The starting design is an antibody Fv modelled against a bacterial plasmid stabilization system protein. It sits mainly on the target's helices.

Target: MPAVVRPTSAACADLLAAHDWYEHQSPGLGKDFVRMADAAFAGITRQPLLFPPVHRGLRRVLLRRFPYAVYYRVDDDAIRVIAVLHTAMDLGRLGER

Starting design: VH: QVQLVQSGSELKKPGASVKVSCKASGYTFTNAIDNWVRQAPGQGLEWMGWIWTLFSLITYAQGFTGRFVFSLDTSVSTAYLQISSLKAEDTAVYYCARLYINISGGSATIYGMDVWGQGTTVTVSS VL: DIQMTQSPSTLSASVGDRVTITCRASQSIIGSVAWYQQKPGKAPKLLIYKASTLQSGVPSRFSGSGSGTEFTLTISSLQPDDFATYYCQQLYDFPLTFGQGTKLEIK

The predicted pose of the binder on its target:
């Protein structure tokens, strides 16, 4: 049964913040970020267990072109995206996400 | 001025369909996530789910994954709720509400549902 | 799913009273709580977000507090306009559950 990607409210905030930041750097760059994020979500949907857990049961996938990672858990019938963060961020900051 | 205006109330028979519209004005449509909330007569608020077209994301609460369909038309800044195969238990007021995420200095702040439509009463009776 | 339990279900009070409504989450939601006021026939109105931040245009007699699992909405001096039903909502994780509501009635 295909799992559905369900970002938390915090992950939605991450996505919009990154989109807004890139759009302010150059018009259209935010849309490019969205395309790469969507591609990552599609990839996770196709192969949710492809990458092993990296921290407390969380899995990670990197975006193409952008230094961001999608952090997610695979539940029985959902893929919970709990964060979309710059790759330089300390994994400990994933705390009570 | 920021507002959500919903389509008018509907009287339907069991088995029919209804499509409620929710037109946004006064804000950047893609910066907000459209939520649908049901309130049956004399009952509390029930979150039905949300839709966010910027990232092609839709989430339905359990119990709303079948006959309920959310959609958006960004060209007219309008969200829609469609309910098929209506049952008497679908009788309720249906609200749309935005969940606004404010970005300042690279930080995101999640507001609550700060703008609500006026509600659309759907009545299903024989 | 995260359950939000409000208490009391009904509260009778007089103008000028200090009233407190409590909302308890079934797990830690940090501070991801909003509070709403709803009058009969009207849409809900946001009062408080992030547990304690007052929404623009909301009178300062309203305040929110709490973190983790226990949250309160307080009205410091009840006014006639405050008789309504109040809801909490968690915004931490899906589904974004509401509490069952607290009806505040005039004594």
């Amino acid at each position: 049964m295909p799992a559905v990607v369900r970002p938390t409210s915090a992950a939605c905030a991450d996505l919009l913040a990154a989109h807004d930041w890139y759009e302010h750097q150059s018009p259209g760059l935010g849309k490019d970020f969205v395309r790469m994020a969507d591609a990552a979500f599609a990839g996770i949907t196709r192969q949710p267990l492809l990458f092993p857990p990296v921290h407390r049961g969380l899995r990670r996938v990197l975006l193409r072109r952008f230094p961001y990672a999608v952090y997610y858990r695979v539940d029985d019938d959902a893929i919970r995206v709990i964060a979309v963060l710059h790759t330089a961020m300390d994994l400990g900051r994933l705390g009570e996400r | 001025q920021v507002q959500l205006v919903q389509s008018g109330s509907e009287l339907k028979k069991p088995g029919a369909s209804v499509k409620v519209s929710c037109k946004a004005s006064g804000y950047t449509f893609t910066n907000a996530i459209d939520n649908w909330v049901r309130q049956a007569p004399g009952q509390g608020l029930e979150w039905m789910g949300w839709i966010w077209t910027l990232f092609s994301l839709i989430t339905y609460a359990q119990g709303f994954t079948g006959r309920f369909v959310f959609s958006l038309d960004t060209s007219v800044s309008t969200a829609y709720l469609q309910i098929s195969s209506l049952k008497a238990e679908d009788t309720a007021v249906y609200y749309c509400a935005r969940l606004y995420i404010n970005i300042s200095g690279g930080s995101a702040t999640i507001y609550g549902m700060d703008v609500w439509g006026q509600g659309t009463t759907v009545t299903v009776s024989s | 799913d995260i359950q939000m339990t409000q208490s009391p279900s009904t509260l009778s009070a007089s103008v000028g009273d200090r009233v407190t409504i409590t909302c308890r989450a079934s797990q830690s939601i940090i501070g991801s709580v909003a509070w709403y006021q709803q009058k009969p026939g009207k849409a809900p109105k946001l009062l408080i977000y992030k547990a304690s931040t007052l929404q623009s245009g909301v009178p300062s007699r309203f305040s929110g507090s709490g973190s983790g699992t226990e949250f309160t909405l307080t009205i410091s001096s009840l006014q006639p306009d405050d008789f309504a039903t109040y809801y909490c909502q968690q915004l931490y994780d899906f589904p974004l559950t509401f509490g069952q509501g607290t009806k505040l009635e005039i004594k």

All structures and binding outcomes here come from computation, not measurement. Numbering is sequential along each chain. Binder residues are marked VH or VL, and unmarked numbered residues are the target's.

CDR-H2 covers a largely hydrophobic patch including Cys12, Leu15 and Val34. CDR-H3 lies along Ala13, Leu16 and Ala17, while CDR-L3 reaches Ser9 and Arg80.

## Trial 1

Q: VH Ile33 touches Cys12, and VH Phe55 touches Leu15, Phe33, Val34 and Ala37. What follows from VH Ile33 to Ala with VH Phe55 to Tyr?

A: The pair comes out behind the start in the prediction. Alanine loses Cys12. Tyrosine hydrogen-bonds to the Leu15 backbone but gives up Phe33 and Ala37, so lost packing probably outweighs the bond.

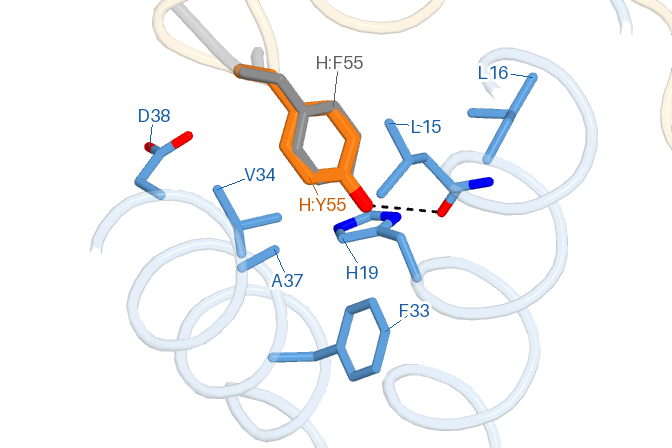
VH Phe55 to Tyr near Leu15 and Val34, with the old side chain gray, the new one orange and target residues blue. The close-ups each come from a single predicted structure, whose polar contacts are dashed; the text follows the consensus of the predictions, so the two can differ.

## Trial 2

Q: VH Thr59 meets Arg6, and VH Ile103 spans Leu16, Ala17 and Asp20. How do VH Thr59 to Ser and VH Ile103 to Lys fare?

A: They fall behind in the prediction. Lysine forms a salt bridge with Asp20 but leaves Ala17, and serine only grazes Arg6. An exposed charge pair may not repay that packing.

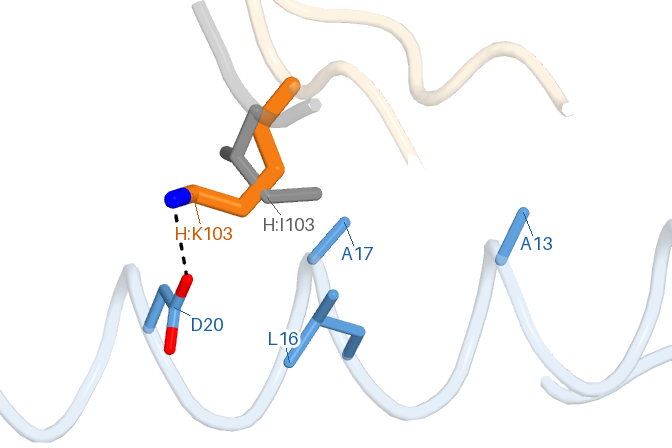
VH Ile103 to Lys beside Leu16, Ala17 and Asp20.

## Trial 3

Q: What about VH Trp50 to Gln, at a Cys12 contact, with VH Leu57 to Trp, against Pro7 and Phe41?

A: The prediction puts this behind the running best. The new tryptophan adds Cys12 and Leu15, but glutamine makes no lasting contact and several neighbors lose packing, possibly displaced by the relocated bulk.

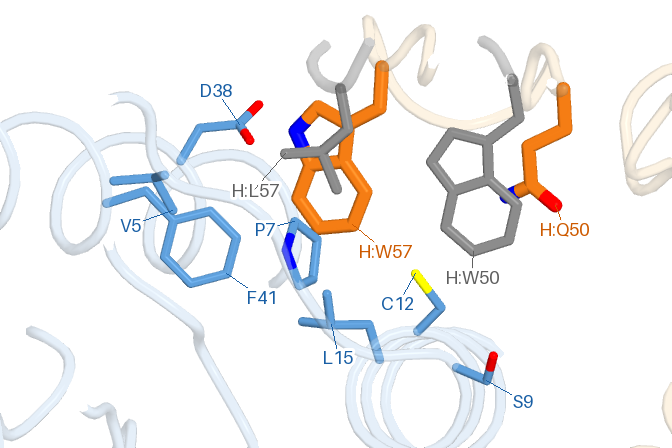
VH Leu57 to Trp and VH Trp50 to Gln near Pro7, Cys12 and Phe41.

## Trial 4

Q: VH Leu54 rests on His19 and Val34, while VH Gly106 skims Ala17. What do VH Leu54 to Arg and VH Gly106 to Pro do?

A: They come out far behind in the prediction. The pose is too uncertain for contacts to explain why.

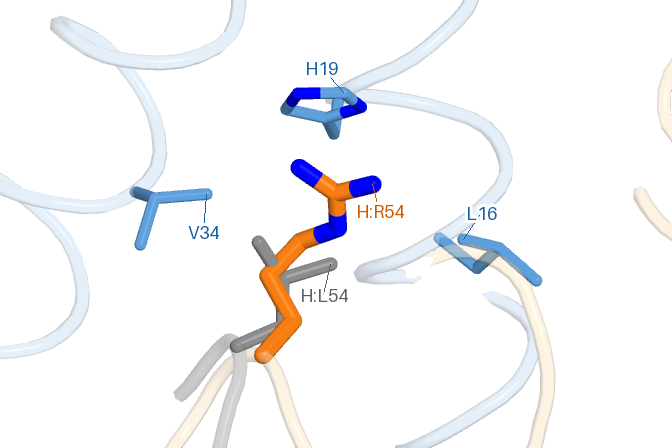
VH Leu54 to Arg with Leu16, His19 and Val34.

## Trial 5

Q: VH Ala108 touches Ala13, and VH Ile110 touches Ser9 and Ala13. How does VH Ala108 to Gly with VH Ile110 to Val compare?

A: It comes out ahead in the prediction, and both edits carry forward. Glycine just brushes Ala13 and Ala17, and valine keeps only Ser9. Smaller residues may let the loop settle more easily, though the contacts alone don't explain the gain.

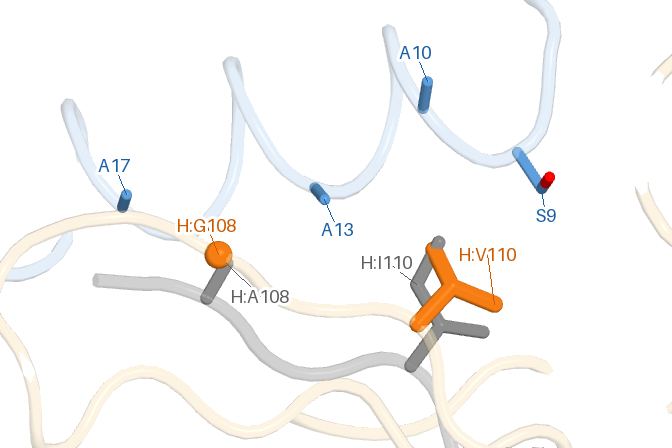
VH Ile110 to Val and VH Ala108 to Gly near Ser9 and Ala13.

## Trial 6

Q: VH Leu54 contacts His19 and Val34, and VL Phe94 now covers Arg6, Pro7 and Thr8. What comes of VH Leu54 to Tyr with VL Phe94 to Met?

A: In the prediction, this lands far behind the running best. Tyrosine adds a hydrogen bond to His19, but methionine holds only Arg6, and packing on Cys12, Leu15 and Phe33 thins elsewhere. That wider loosening may be the cost.

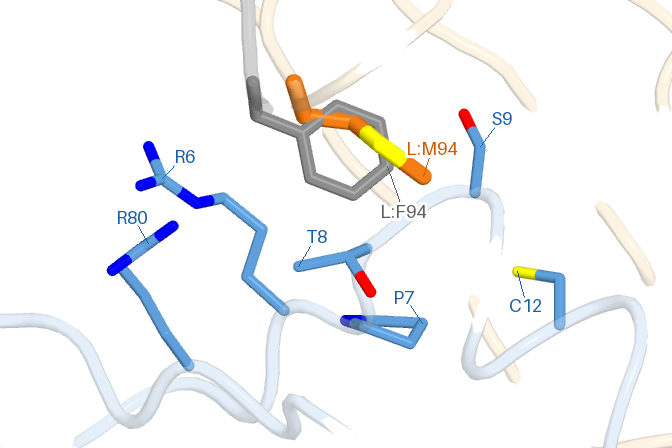
VL Phe94 to Met beside Arg6, Pro7 and Thr8.

## Trial 7

Q: From those same contacts, what about VH Leu54 to Trp with VL Phe94 to Leu?

A: The design comes out behind in the prediction. Tryptophan adds Leu16, while leucine loses Pro7 and Thr8. A flat ring may suit that stretch better, although neither edit is tested alone.

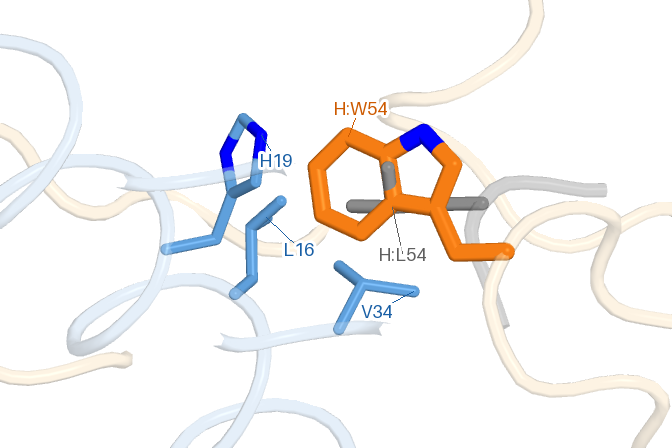
VH Leu54 to Trp among Leu16, His19 and Val34.

## Trial 8

Q: VH Asn31 touches Leu16, and VH Ile103 lies on Leu16, Ala17 and Asp20. Where do VH Asn31 to Arg and VH Ile103 to Val lead?

A: The prediction places the pair ahead, making this the running best. Arginine keeps Leu16 and adds a salt bridge to Asp20, while valine preserves isoleucine's contacts. The likely benefit is pairing a charge without sacrificing packing, but either edit could contribute.

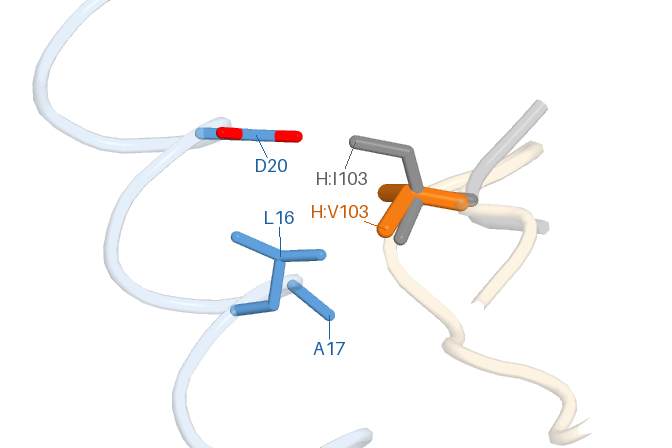
VH Ile103 to Val beside Leu16, Ala17 and Asp20.

## Trial 9

Q: VH Phe55 sits among Leu15, Phe33, Val34 and Ala37, and VH Gly108 brushes Ala13 and Ala17. How do VH Phe55 to Tyr and VH Gly108 to Ala fare?

A: Together they fall behind in the prediction. Tyrosine bonds to the Leu15 backbone but loses Phe33, and alanine hardly reaches Ala13. New hydrogen bonds from VH Ser56 to Asp38 apparently do not compensate.

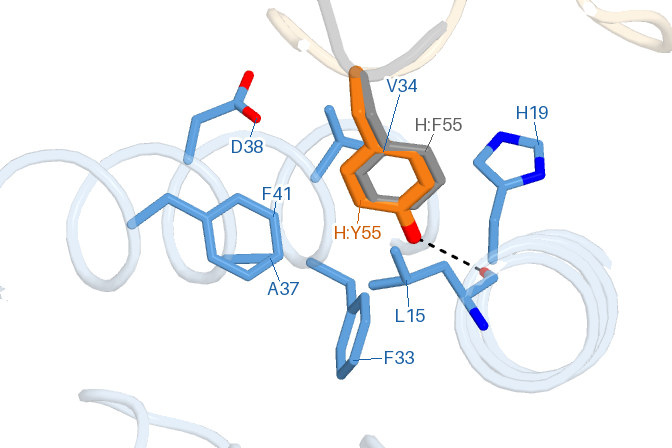
VH Phe55 to Tyr near Leu15, Phe33 and Asp38.

## Trial 10

Q: What if VH Phe55 to Tyr, in that same patch, accompanies VH Gly106 to Pro, where glycine skims Ala17?

A: This comes out behind in the prediction. Proline finds no stable contact, and tyrosine again trades Phe33 for the backbone bond. The recurring loss suggests that the hydroxyl alters how the ring sits.

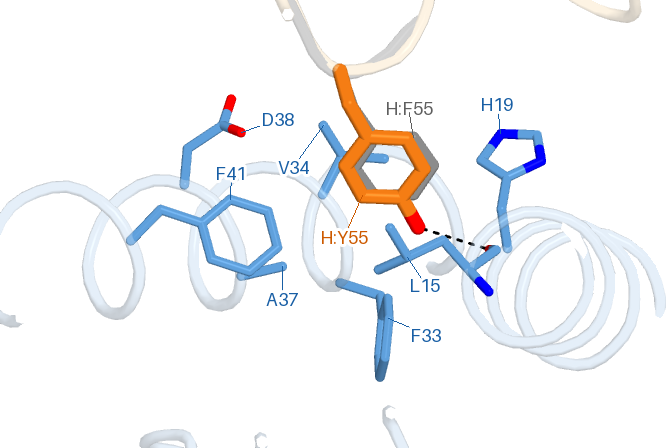
VH Phe55 to Tyr with Leu15, Val34 and Ala37.

## Trial 11

Q: VH Val103 touches Leu16, Ala17 and Asp20, and VH Val110 touches Ser9. What do VH Val103 to Ile and VH Val110 to Ile change?

A: They put the design behind in the prediction. The first isoleucine loses Asp20 and the second still meets only Ser9, so the extra carbons seem to add bulk without useful contact.

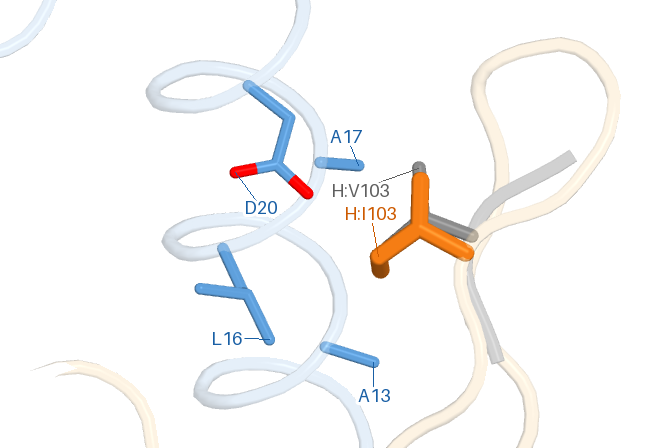
VH Val103 to Ile near Leu16, Ala17 and Asp20.

## Trial 12

Q: VH Arg31 engages Leu16 and Asp20, while VL Leu96 grazes Ser9. How does VH Arg31 to Gly with VL Leu96 to Val compare?

A: The prediction leaves it behind the running best. Valine still grazes Ser9, but glycine loses the salt bridge and most of the Leu16 contact, the likelier cause.

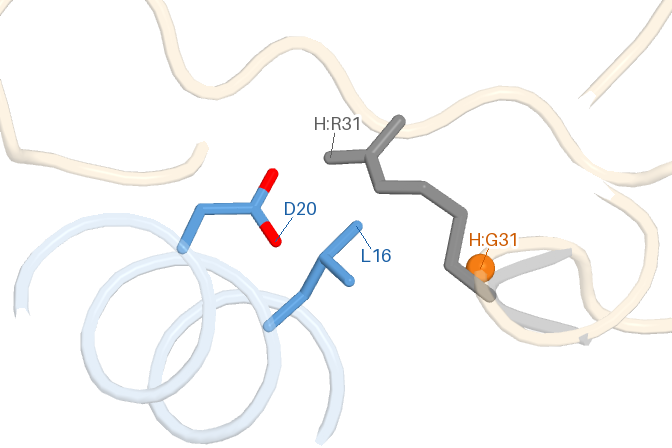
VH Arg31 to Gly beside Leu16 and Asp20.

## Trial 13

Q: VH Ile33 rests on Cys12, and VH Leu99 scarcely meets Ser9. What follows from VH Ile33 to Thr and VH Leu99 to Tyr?

A: The pair ends up behind in the prediction. Tyrosine hydrogen-bonds to Ser9, but threonine leaves Cys12, and other residues lose contacts with Leu15, Ala37 and Arg6. Polar gains again seem not to cover lost packing.

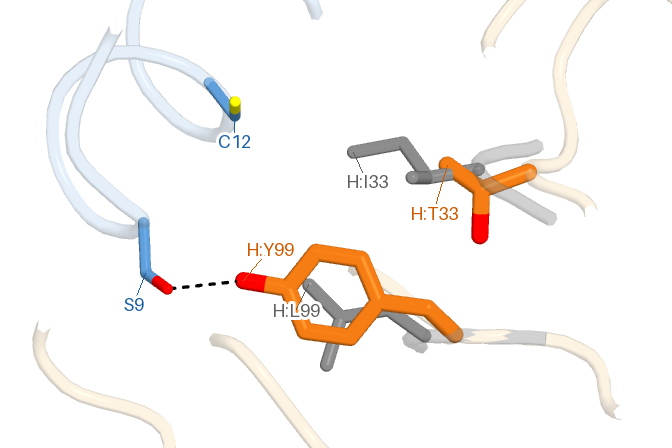
VH Leu99 to Tyr and VH Ile33 to Thr near Ser9 and Cys12.

## Trial 14

Q: VL Leu91 bonds to Ser9 through its backbone, and VL Asp93 forms a salt bridge with Arg80. What about VL Leu91 to Gly and VL Asp93 to Ser?

A: They come out behind in the prediction. The backbone bond survives, but serine offers Arg80 only a hydrogen bond, probably a poor substitute for an opposite charge.

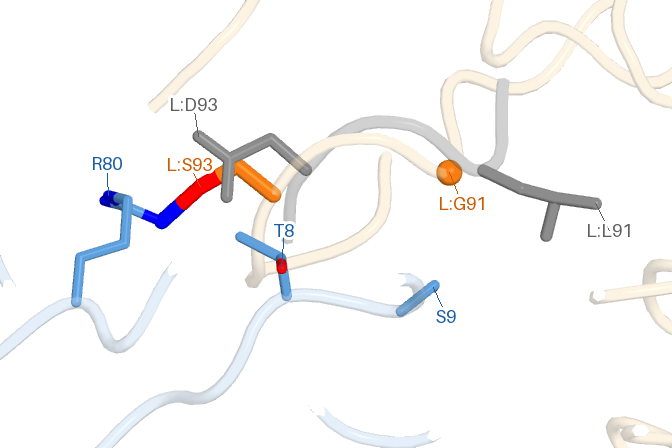
VL Asp93 to Ser and VL Leu91 to Gly near Ser9 and Arg80.

## Trial 15

Q: VH Phe55 occupies its hydrophobic patch, and VL Phe94 now touches only Arg6. Where do VH Phe55 to Asp and VL Phe94 to Leu lead?

A: The prediction puts them far behind. The pose shifts, aspartate holds no steady contact, leucine makes only glancing ones, and VH Trp52 leaves Cys12 and Leu15. Burying a charge against nonpolar side chains is costly, which may drive the shift.

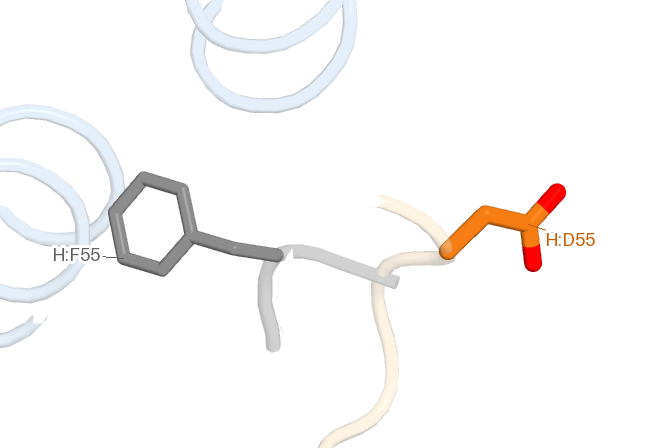
VH Phe55 to Asp, with the earlier binder overlaid on this design's pose.

## Trial 16

Q: How does VH Phe55 to His, in the same patch, fare with VH Ile101 to Thr, where isoleucine touches Cys12, Ala13 and Leu16?

A: It comes out far behind in the prediction. The binder shifts, histidine finds no lasting partner, and threonine loses Cys12. Both replacements are more polar, suggesting that similar shape is not enough here.

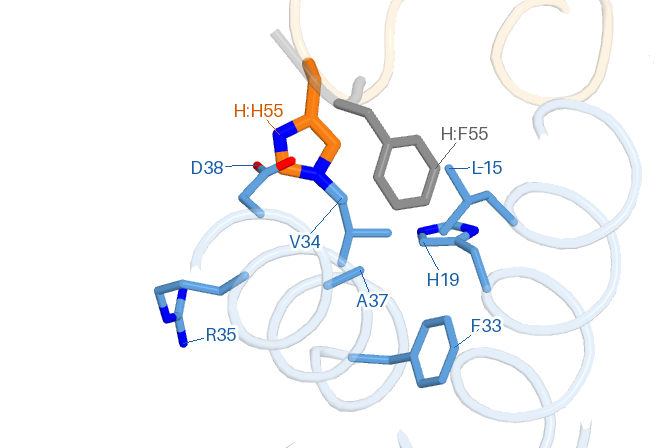
VH Phe55 to His with Leu15, Phe33 and Val34.

## The overall best

The design from trial 8 comes out far ahead of the start in the prediction, with a confidently modelled interface. It carries VH Asn31 to Arg, VH Ile103 to Val, VH Ala108 to Gly and VH Ile110 to Val.

Final design: VH: QVQLVQSGSELKKPGASVKVSCKASGYTFTRAIDNWVRQAPGQGLEWMGWIWTLFSLITYAQGFTGRFVFSLDTSVSTAYLQISSLKAEDTAVYYCARLYINVSGGSGTVYGMDVWGQGTTVTVSS VL: DIQMTQSPSTLSASVGDRVTITCRASQSIIGSVAWYQQKPGKAPKLLIYKASTLQSGVPSRFSGSGSGTEFTLTISSLQPDDFATYYCQQLYDFPLTFGQGTKLEIK

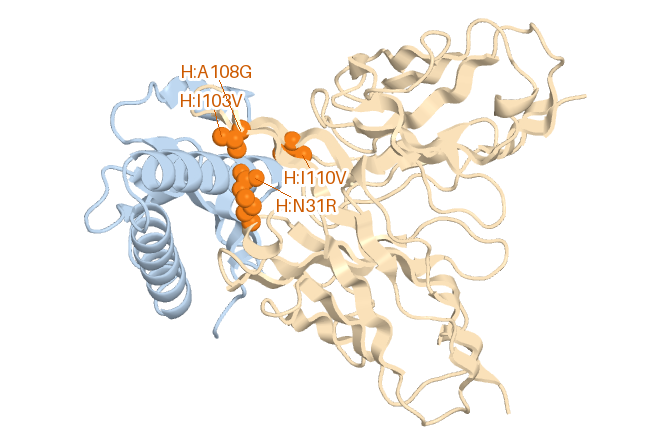
The final complex, with the target pale blue, the binder pale orange and side chains that differ from the start as orange spheres.

## What this target wants

Because the edits come in pairs, preferences at single positions are inferences. The predictions favor a hydrophobic center: VH Ile33, VH Trp50, VH Trp52 and VH Ile101 around Cys12, and VH Phe55 against Leu15, Phe33, Val34 and Ala37, flanked by VH Leu54 and VH Leu57. In CDR-H3 they favor the compact VH Val103, VH Gly108 and VH Val110.

At the edges they favor complementary charges, VH Arg31 for Asp20 and VL Asp93 for Arg80, along with the ring of VL Phe94 by Arg6. They disfavor polar replacements in the center, especially for VH Phe55, bulkier substitutes for its flanking leucines, and new hydrogen bonds or salt bridges that come at the expense of packing.